Biochemist: What is the starting design, and how does it sit on its target?

The target, a cupin type-2 domain-containing protein: MDFIPVNETVKTPAERFTGDVYLTMIKTPEPPSRLVASLVRFTPGARTNWHSHAVGQTLHVTEGAGLVVNRDGQVIRMRAGDTVWTPPGEEHWHGGTNTNCMSHLAMLEGPEEGGDGTTWLEPVTDDQYRTAHDA

The starting nanobody, numbered sequentially: EVQLVESGGGVVQPGGSLRLSCAASGSDRNPNYMYWYRQAAGIERELIATISIEGKTTYVDSVKGRFTISRDNSENTMYLQMNSLRAEDTGLYYCAALYYDILNVGYYWGQGTLVTVSS

The two are predicted to dock like this:
């Protein structure tokens, strides 16, 4: 067994996120495991683009409150201690509330049959964010 | 699109050697991990060797000491040097590659190259 020191925190790319979002890699994949685990921190109003995961994604909130929204307009509000599963292929976005920061673990896998685990789509507009946030 | 192409398979006598290659293309970066798998007839695909982008390697016991995985990041190519080959090493050899970045893990397979160890 190995101790893994805390990795450098990086700012996420503006091509995939709106607002300021910071990520710390918790665990990189090591064969035979295909798991990636990251701690992701959202500033108020910050969020991912729309995206989907080939094998799904588990989100576990460690601090604050946030939301996960799918193309059907379903909104899940989550807070520290909550877990949200986004199933394979479901297009969604997630982010913090417009008033406070939110942190969560993101756990996802590379697909066994091959290909990318994440498909990134368009940014979430301010109108889309406000509609979901105020729903 | 990431593509992996294996080469170097063939027929060899027991005790012989082969060197397999796996060329990766379709990405601006090197894979974070590369892998050799093998599949004998009627058996599930077996991971036999791994190499990280930093050059760290692992091997299953059945090939340790006989096989050497290496990579050349400037050529985006991985190799498997197979020495002291045995009949049980016969099978289809696949390379695989894993890329990860922010909230993404991609995993890709080659089509395989056949290795036959027989007299």
């Amino acid at each position: 067994m190995d101790f893994i020191p805390v990795n450098e925190t990086v700012k996420t790319p503006a091509e995939r996120f709106t607002g300021d979002v910071y990520l710390t890699m918790i665990k990189t994949p090591e064969p035979p495991s295909r798991l990636v685990a990251s701690l992701v921190r959202f500033t108020p109003g910050a969020r991912t683009n729309w995206h989907s995961h080939a094998v799904g994604q588990t989100l576990h909130v460690t601090e604050g409150a946030g939301l996960v929204v799918n193309r059907d307009g379903q909104v899940i509000r989550m807070r520290a201690g909550d877990t949200v599963w986004t199933p394979p292929g479901e297009e969604h976005w997630h982010g913090g509330t417009n008033t406070n920061c939110m942190s969560h673990l993101a756990m996802l896998e590379g697909p066994e049959e091959g290909g990318d685990g994440t498909t990134w789509l368009e940014p979430v507009t301010d109108d889309q964010y406000r509609t979901a946030h105020d729903a | 699109e990431v593509q992996l192409v294996e080469s170097g398979g063939g027929v060899v006598q027991p005790g012989g050697s082969l060197r397999l290659s796996c060329a990766a293309s379709g990405s601006d970066r090197n894979p974070n991990y590369m892998y050799w798998y093998r599949q004998a007839a009627g058996i599930e695909r077996e991971l036999i060797a791994t190499i990280s982008i930093e050059g760290k390697t692992t091997y299953v016991d059945s090939v340790k000491g006989r096989f050497t995985i290496s990579r050349d990041n400037s050529e985006n190519t991985m190799y498997l040097q197979m020495n002291s080959l045995r009949a049980e090493d016969t099978g289809l050899y696949y390379c695989a590659a894993l890329y990860y970045d922010i909230l993404n893990v991609g995993y890709y397979w080659g089509q395989g190259t056949l290795v036959t160890v027989s007299s």

Structural biologist: All structures and effects here come from computation rather than experiment. The binder's CDR3 loop dominates: Ile102 and Leu103 cover a hydrophobic patch around target Phe17 and Leu23, while the following residues hydrogen-bond along target Gly115 to Thr118. Binder Tyr33, Tyr35 and Thr50 gather around target Pro31.

Biochemist: What happens on mutating tyrosine 100 to threonine, isoleucine 102 to tryptophan and glycine 106 to tyrosine?

Structural biologist: Predicted binding is reduced. In the parent sequence, Tyr100 rests on target Met25, Thr28 and Pro29, Ile102 on the hydrophobic patch, and Gly106 beside target Asp116. The variant cannot be placed reliably, so the cause is unresolved.

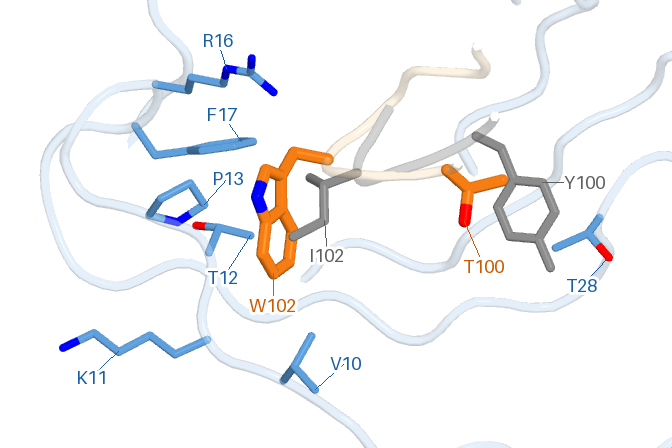
Isoleucine 102 to tryptophan and tyrosine 100 to threonine, with old side chains gray, new ones orange, and target residues including Pro13, Phe17 and Thr28 blue. Each close-up shows one of several predicted models, with close polar atoms joined by dashes; the discussion ignores those that don't recur across predictions.

Biochemist: And tyrosine 107 to phenylalanine?

Structural biologist: Predicted binding is improved. The backbone hydrogen bond with target Gly115 remains, and the ring now lies against target Arg34 and Glu112, perhaps because it has no hydroxyl to keep solvated. This becomes the parent sequence.

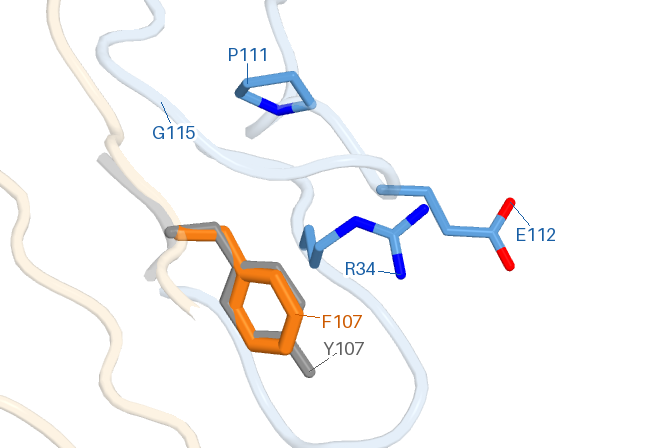
Tyrosine 107 to phenylalanine, beside target Arg34, Glu112 and Gly115.

Biochemist: What about isoleucine 53 to aspartate, threonine 58 to aspartate and tyrosine 99 to arginine?

Structural biologist: Together they are predicted to boost binding, and all are carried forward. None touches the target consistently, before or after. Binder Ile102 shifts from target Pro13 and Phe17 toward Val10 and Met25, but the contacts offer no clear explanation.

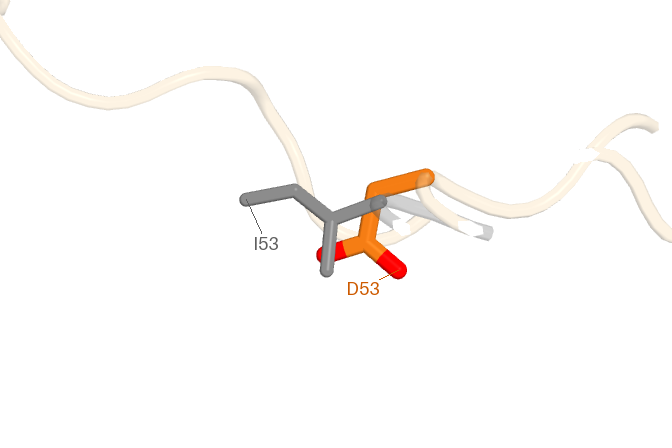
Isoleucine 53 to aspartate, with no target residue close enough to draw.

Biochemist: Leucine 98 to tryptophan, with isoleucine 102 to glutamine?

Structural biologist: Predicted affinity decreases sharply. Leu98 normally meets target Pro29 and Arg34, and Ile102 meets target Val10, Leu23 and Met25. Added bulk or polarity may fit poorly, though no dependable binding arrangement emerges to show it.

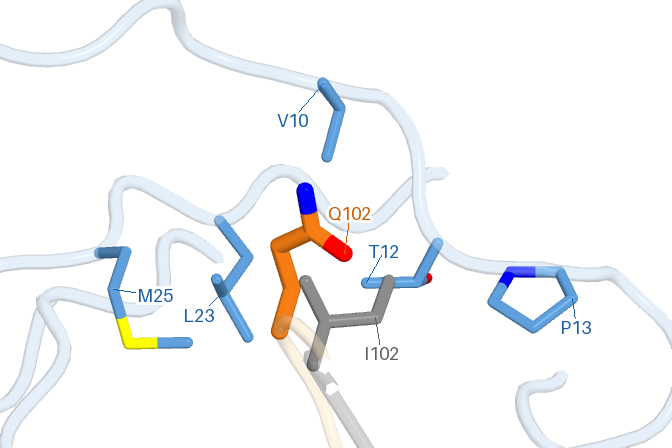
Isoleucine 102 to glutamine, near target Val10, Leu23 and Met25.

Biochemist: Arginine 29 to serine, with threonine 50 to isoleucine?

Structural biologist: The pair is predicted to be advantageous and joins the parent sequence. Binder position 29 makes no lasting contact either way. Ile50 touches target Pro31 as threonine does, and its hydrocarbon may suit that ring better, but neither mutation is tested alone.

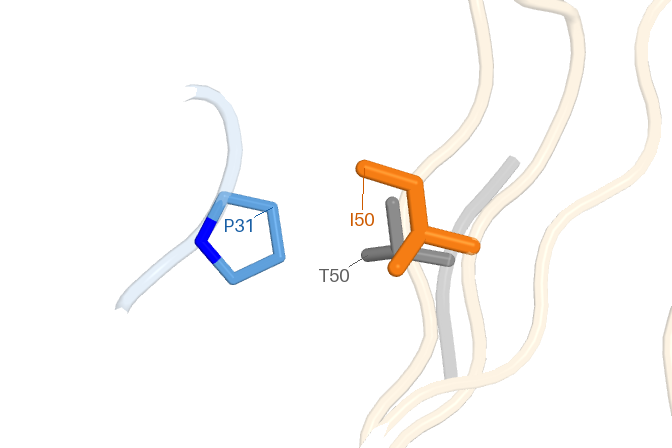
Threonine 50 to isoleucine, beside target Pro31.

Biochemist: How do asparagine 104 to arginine and phenylalanine 107 to valine fare?

Structural biologist: Predicted binding is greatly reduced. Asn104 hydrogen-bonds to target Asp116 and the backbone of Gly117 and Thr118, whereas arginine only grazes Thr118. Val107 keeps the backbone bond but loses contact with target Glu112. Either mutation could contribute.

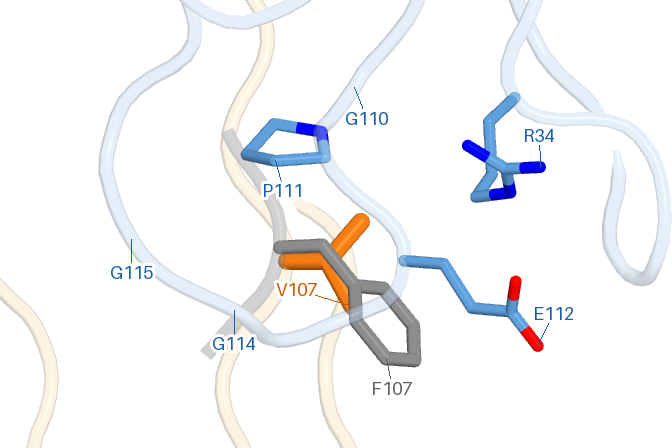
Phenylalanine 107 to valine, near target Arg34, Pro111 and Glu112.

Biochemist: And asparagine 104 to isoleucine alone?

Structural biologist: It is predicted to be very damaging. Isoleucine leans on target Trp120, but its side chain cannot form hydrogen bonds. The new packing apparently fails to replace the amide's polar network.

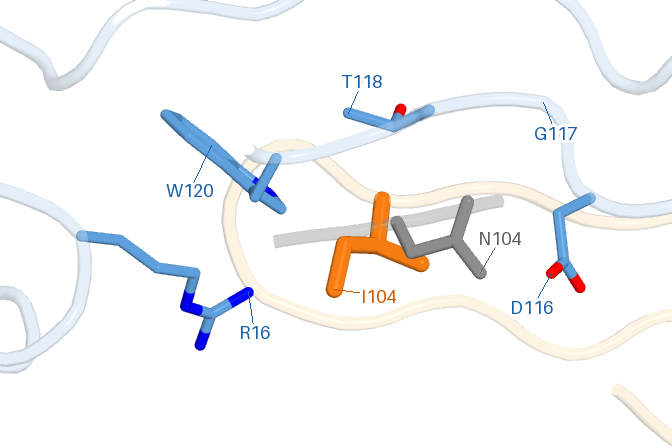
Asparagine 104 to isoleucine, with target Asp116, Thr118 and Trp120.

Biochemist: What does valine 105 to histidine do?

Structural biologist: Predicted affinity decreases steeply. Histidine retains the backbone bond with target Gly117 and contact with Val36 and Leu108, but loses Glu109 and Gly110. Binder Tyr33 and Ile50 also leave target Pro31, suggesting that the larger ring displaces the nanobody.

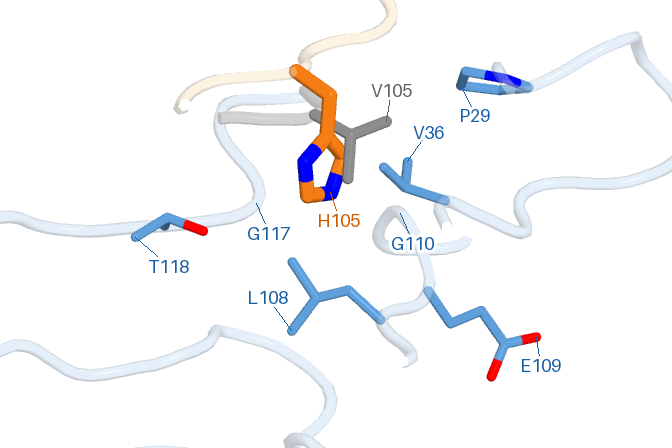
Valine 105 to histidine, among target Val36, Leu108 and Gly117.

Biochemist: What about asparagine 104 to aspartate?

Structural biologist: Predicted binding is reduced. The similarly shaped aspartate still hydrogen-bonds to target Gly117 and Thr118, but loses the bond to Asp116. Replacing a hydrogen-bond donor with a negative charge beside that carboxylate is probably unfavorable.

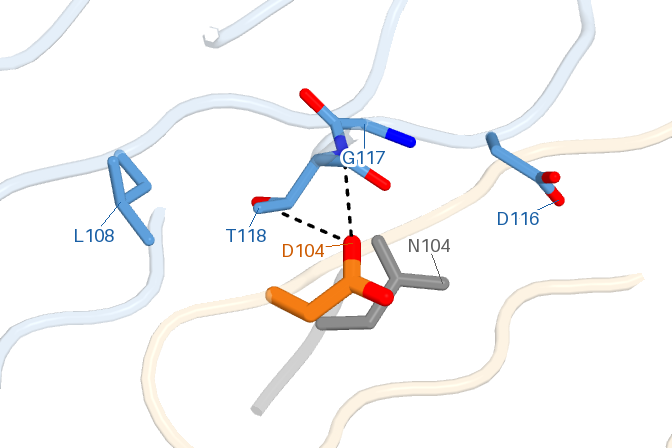
Asparagine 104 to aspartate, beside target Asp116, Gly117 and Thr118.

Biochemist: And asparagine 104 to serine?

Structural biologist: That is predicted to diminish binding greatly. Serine merely brushes target Leu108, Thr118 and Trp120. Although polar, it seems too short to make asparagine's hydrogen bonds.

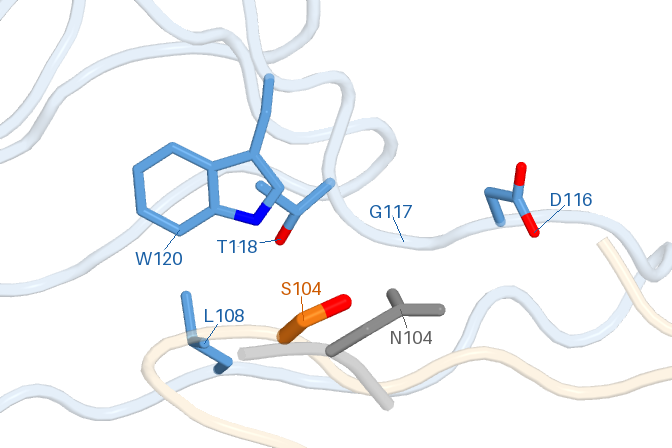
Asparagine 104 to serine, near target Leu108, Thr118 and Trp120.

Biochemist: Leucine 98 to tyrosine, with phenylalanine 107 to tyrosine?

Structural biologist: Predicted binding is much reduced. Tyr98 keeps leucine's contacts with target Pro29 and Arg34, while Tyr107 gives up packing against target Arg34, Pro111 and Glu112. That agrees with the earlier preference for phenylalanine, though Tyr98 may add to the cost.

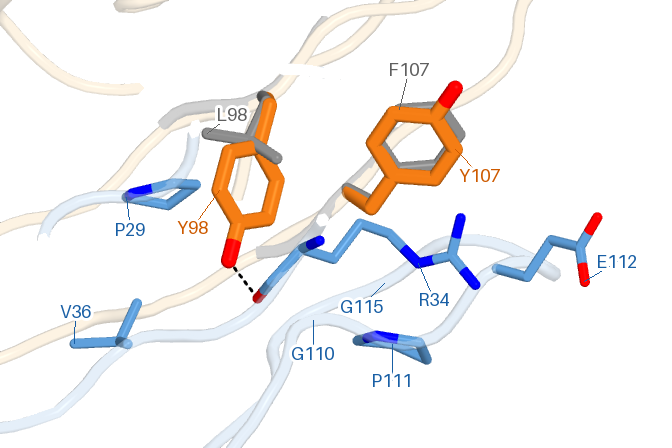
Leucine 98 to tyrosine and phenylalanine 107 to tyrosine, with target Pro29, Arg34 and Glu112.

Biochemist: How does glycine 106 to serine fare?

Structural biologist: Predicted affinity decreases markedly. Glycine skims the target loop, while serine adds hydrogen bonds to target Asp116 and Gly117, and binder Ile102 and Leu103 change partners. The added bonds leave the loss unexplained; perhaps CDR3 needs glycine's small size or backbone freedom.

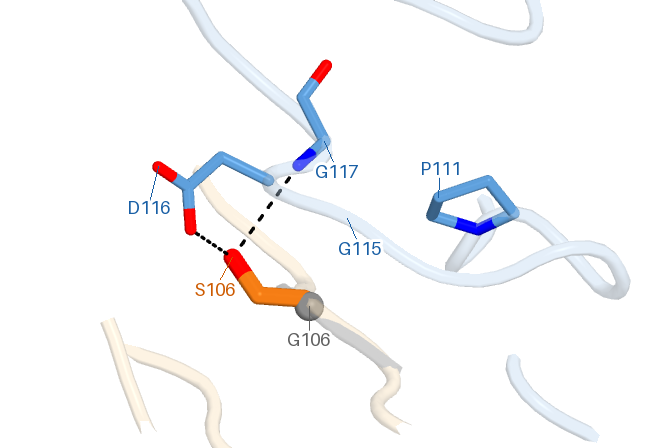
Glycine 106 to serine, beside target Asp116 and Gly117.

Biochemist: Leucine 103 to tyrosine, with glycine 106 to threonine?

Structural biologist: This variant is predicted to be highly damaging. The parent's Leu103 nestles among target Pro13, Arg16, Phe17 and Trp120. Both mutations add bulk and might crowd the interface, but the variant's placement is too uncertain to tell.

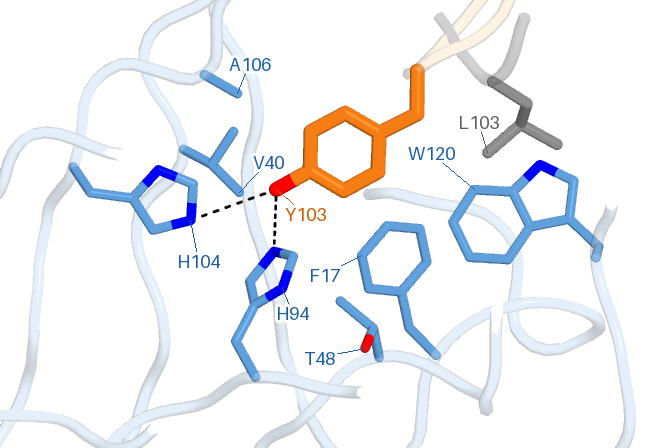
Leucine 103 to tyrosine, with target residues including Phe17 and Trp120.

Biochemist: What about asparagine 104 to serine with tyrosine 108 to phenylalanine?

Structural biologist: Predicted binding is strongly reduced. Asn104's hydrogen bonds disappear, and binder Phe108 stays against target Gly115 but lacks the hydroxyl that bonds to Asp116. Ser104 alone carries a large predicted penalty, so phenylalanine's share is unknown.

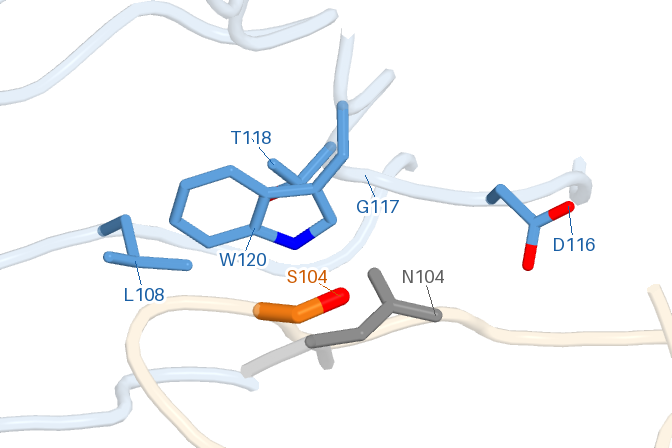
Asparagine 104 to serine, near target Asp116, Gly117 and Thr118.

Biochemist: And asparagine 104 to serine with glycine 106 to serine?

Structural biologist: Together they are predicted to diminish binding severely, as each does alone. Ser106 bonds to the backbone of target Gly117, which apparently cannot make up for the lost Asn104 network.

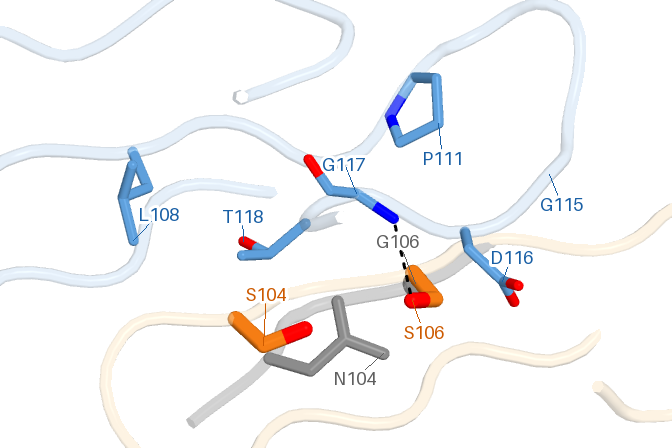
Asparagine 104 to serine and glycine 106 to serine, along target Gly115 to Thr118.

Biochemist: Phenylalanine 107 to asparagine, with tyrosine 108 to leucine?

Structural biologist: Predicted affinity decreases greatly. Asn107 gains hydrogen bonds to the backbone of target Pro111 and Glu112, but binder Leu108 loses tyrosine's hold on target Gly115 and Asp116. The new polar contacts seem a poor exchange for the aromatic side chains.

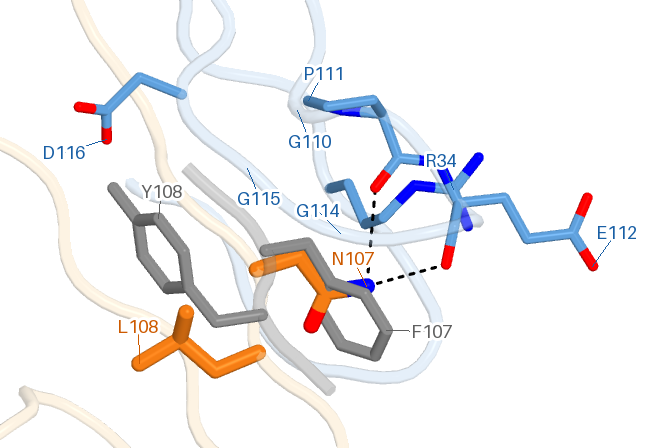
Phenylalanine 107 to asparagine and tyrosine 108 to leucine, near target Arg34, Glu112 and Asp116.

Biochemist: Which design is best overall?

Structural biologist: The one carrying Ser29, Ile50, Asp53, Asp58, Arg99 and Phe107. Its predicted binding is greatly improved over the start, and its interface is modelled with confidence.

Its sequence: EVQLVESGGGVVQPGGSLRLSCAASGSDSNPNYMYWYRQAAGIERELIAIISDEGKTDYVDSVKGRFTISRDNSENTMYLQMNSLRAEDTGLYYCAALRYDILNVGFYWGQGTLVTVSS

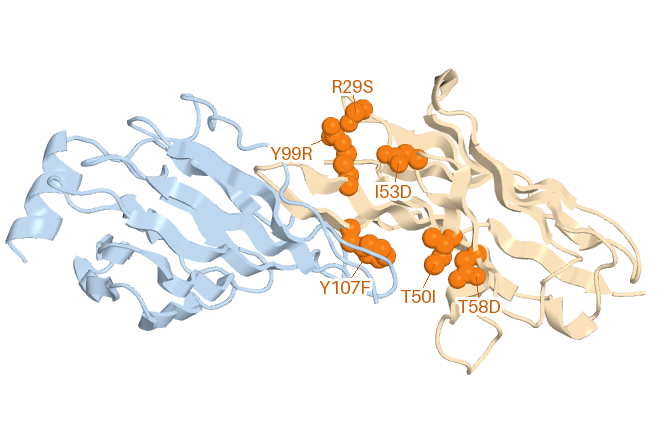
The final complex, with the target pale blue, the binder pale orange and side chains that differ from the start as orange spheres.

Biochemist: So what does this target want from a binder?

Structural biologist: The predictions favor a CDR3 that follows target Gly115 to Thr118 closely, with Asn104's amide for hydrogen bonding, compact Val105 and glycine at 106. Around that core, they favor binder Phe107 against target Arg34 and Glu112. The best design also keeps aliphatic Ile102 and Leu103 on the hydrophobic patch, Tyr108 bonded to target Asp116, and Leu98, Tyr100, Tyr33, Tyr35 and Ile50 around target Pro29 and Pro31, though none of these is tested singly. The predictions argue against replacing binder Asn104 or enlarging positions 105 and 106, even when doing so adds a hydrogen bond.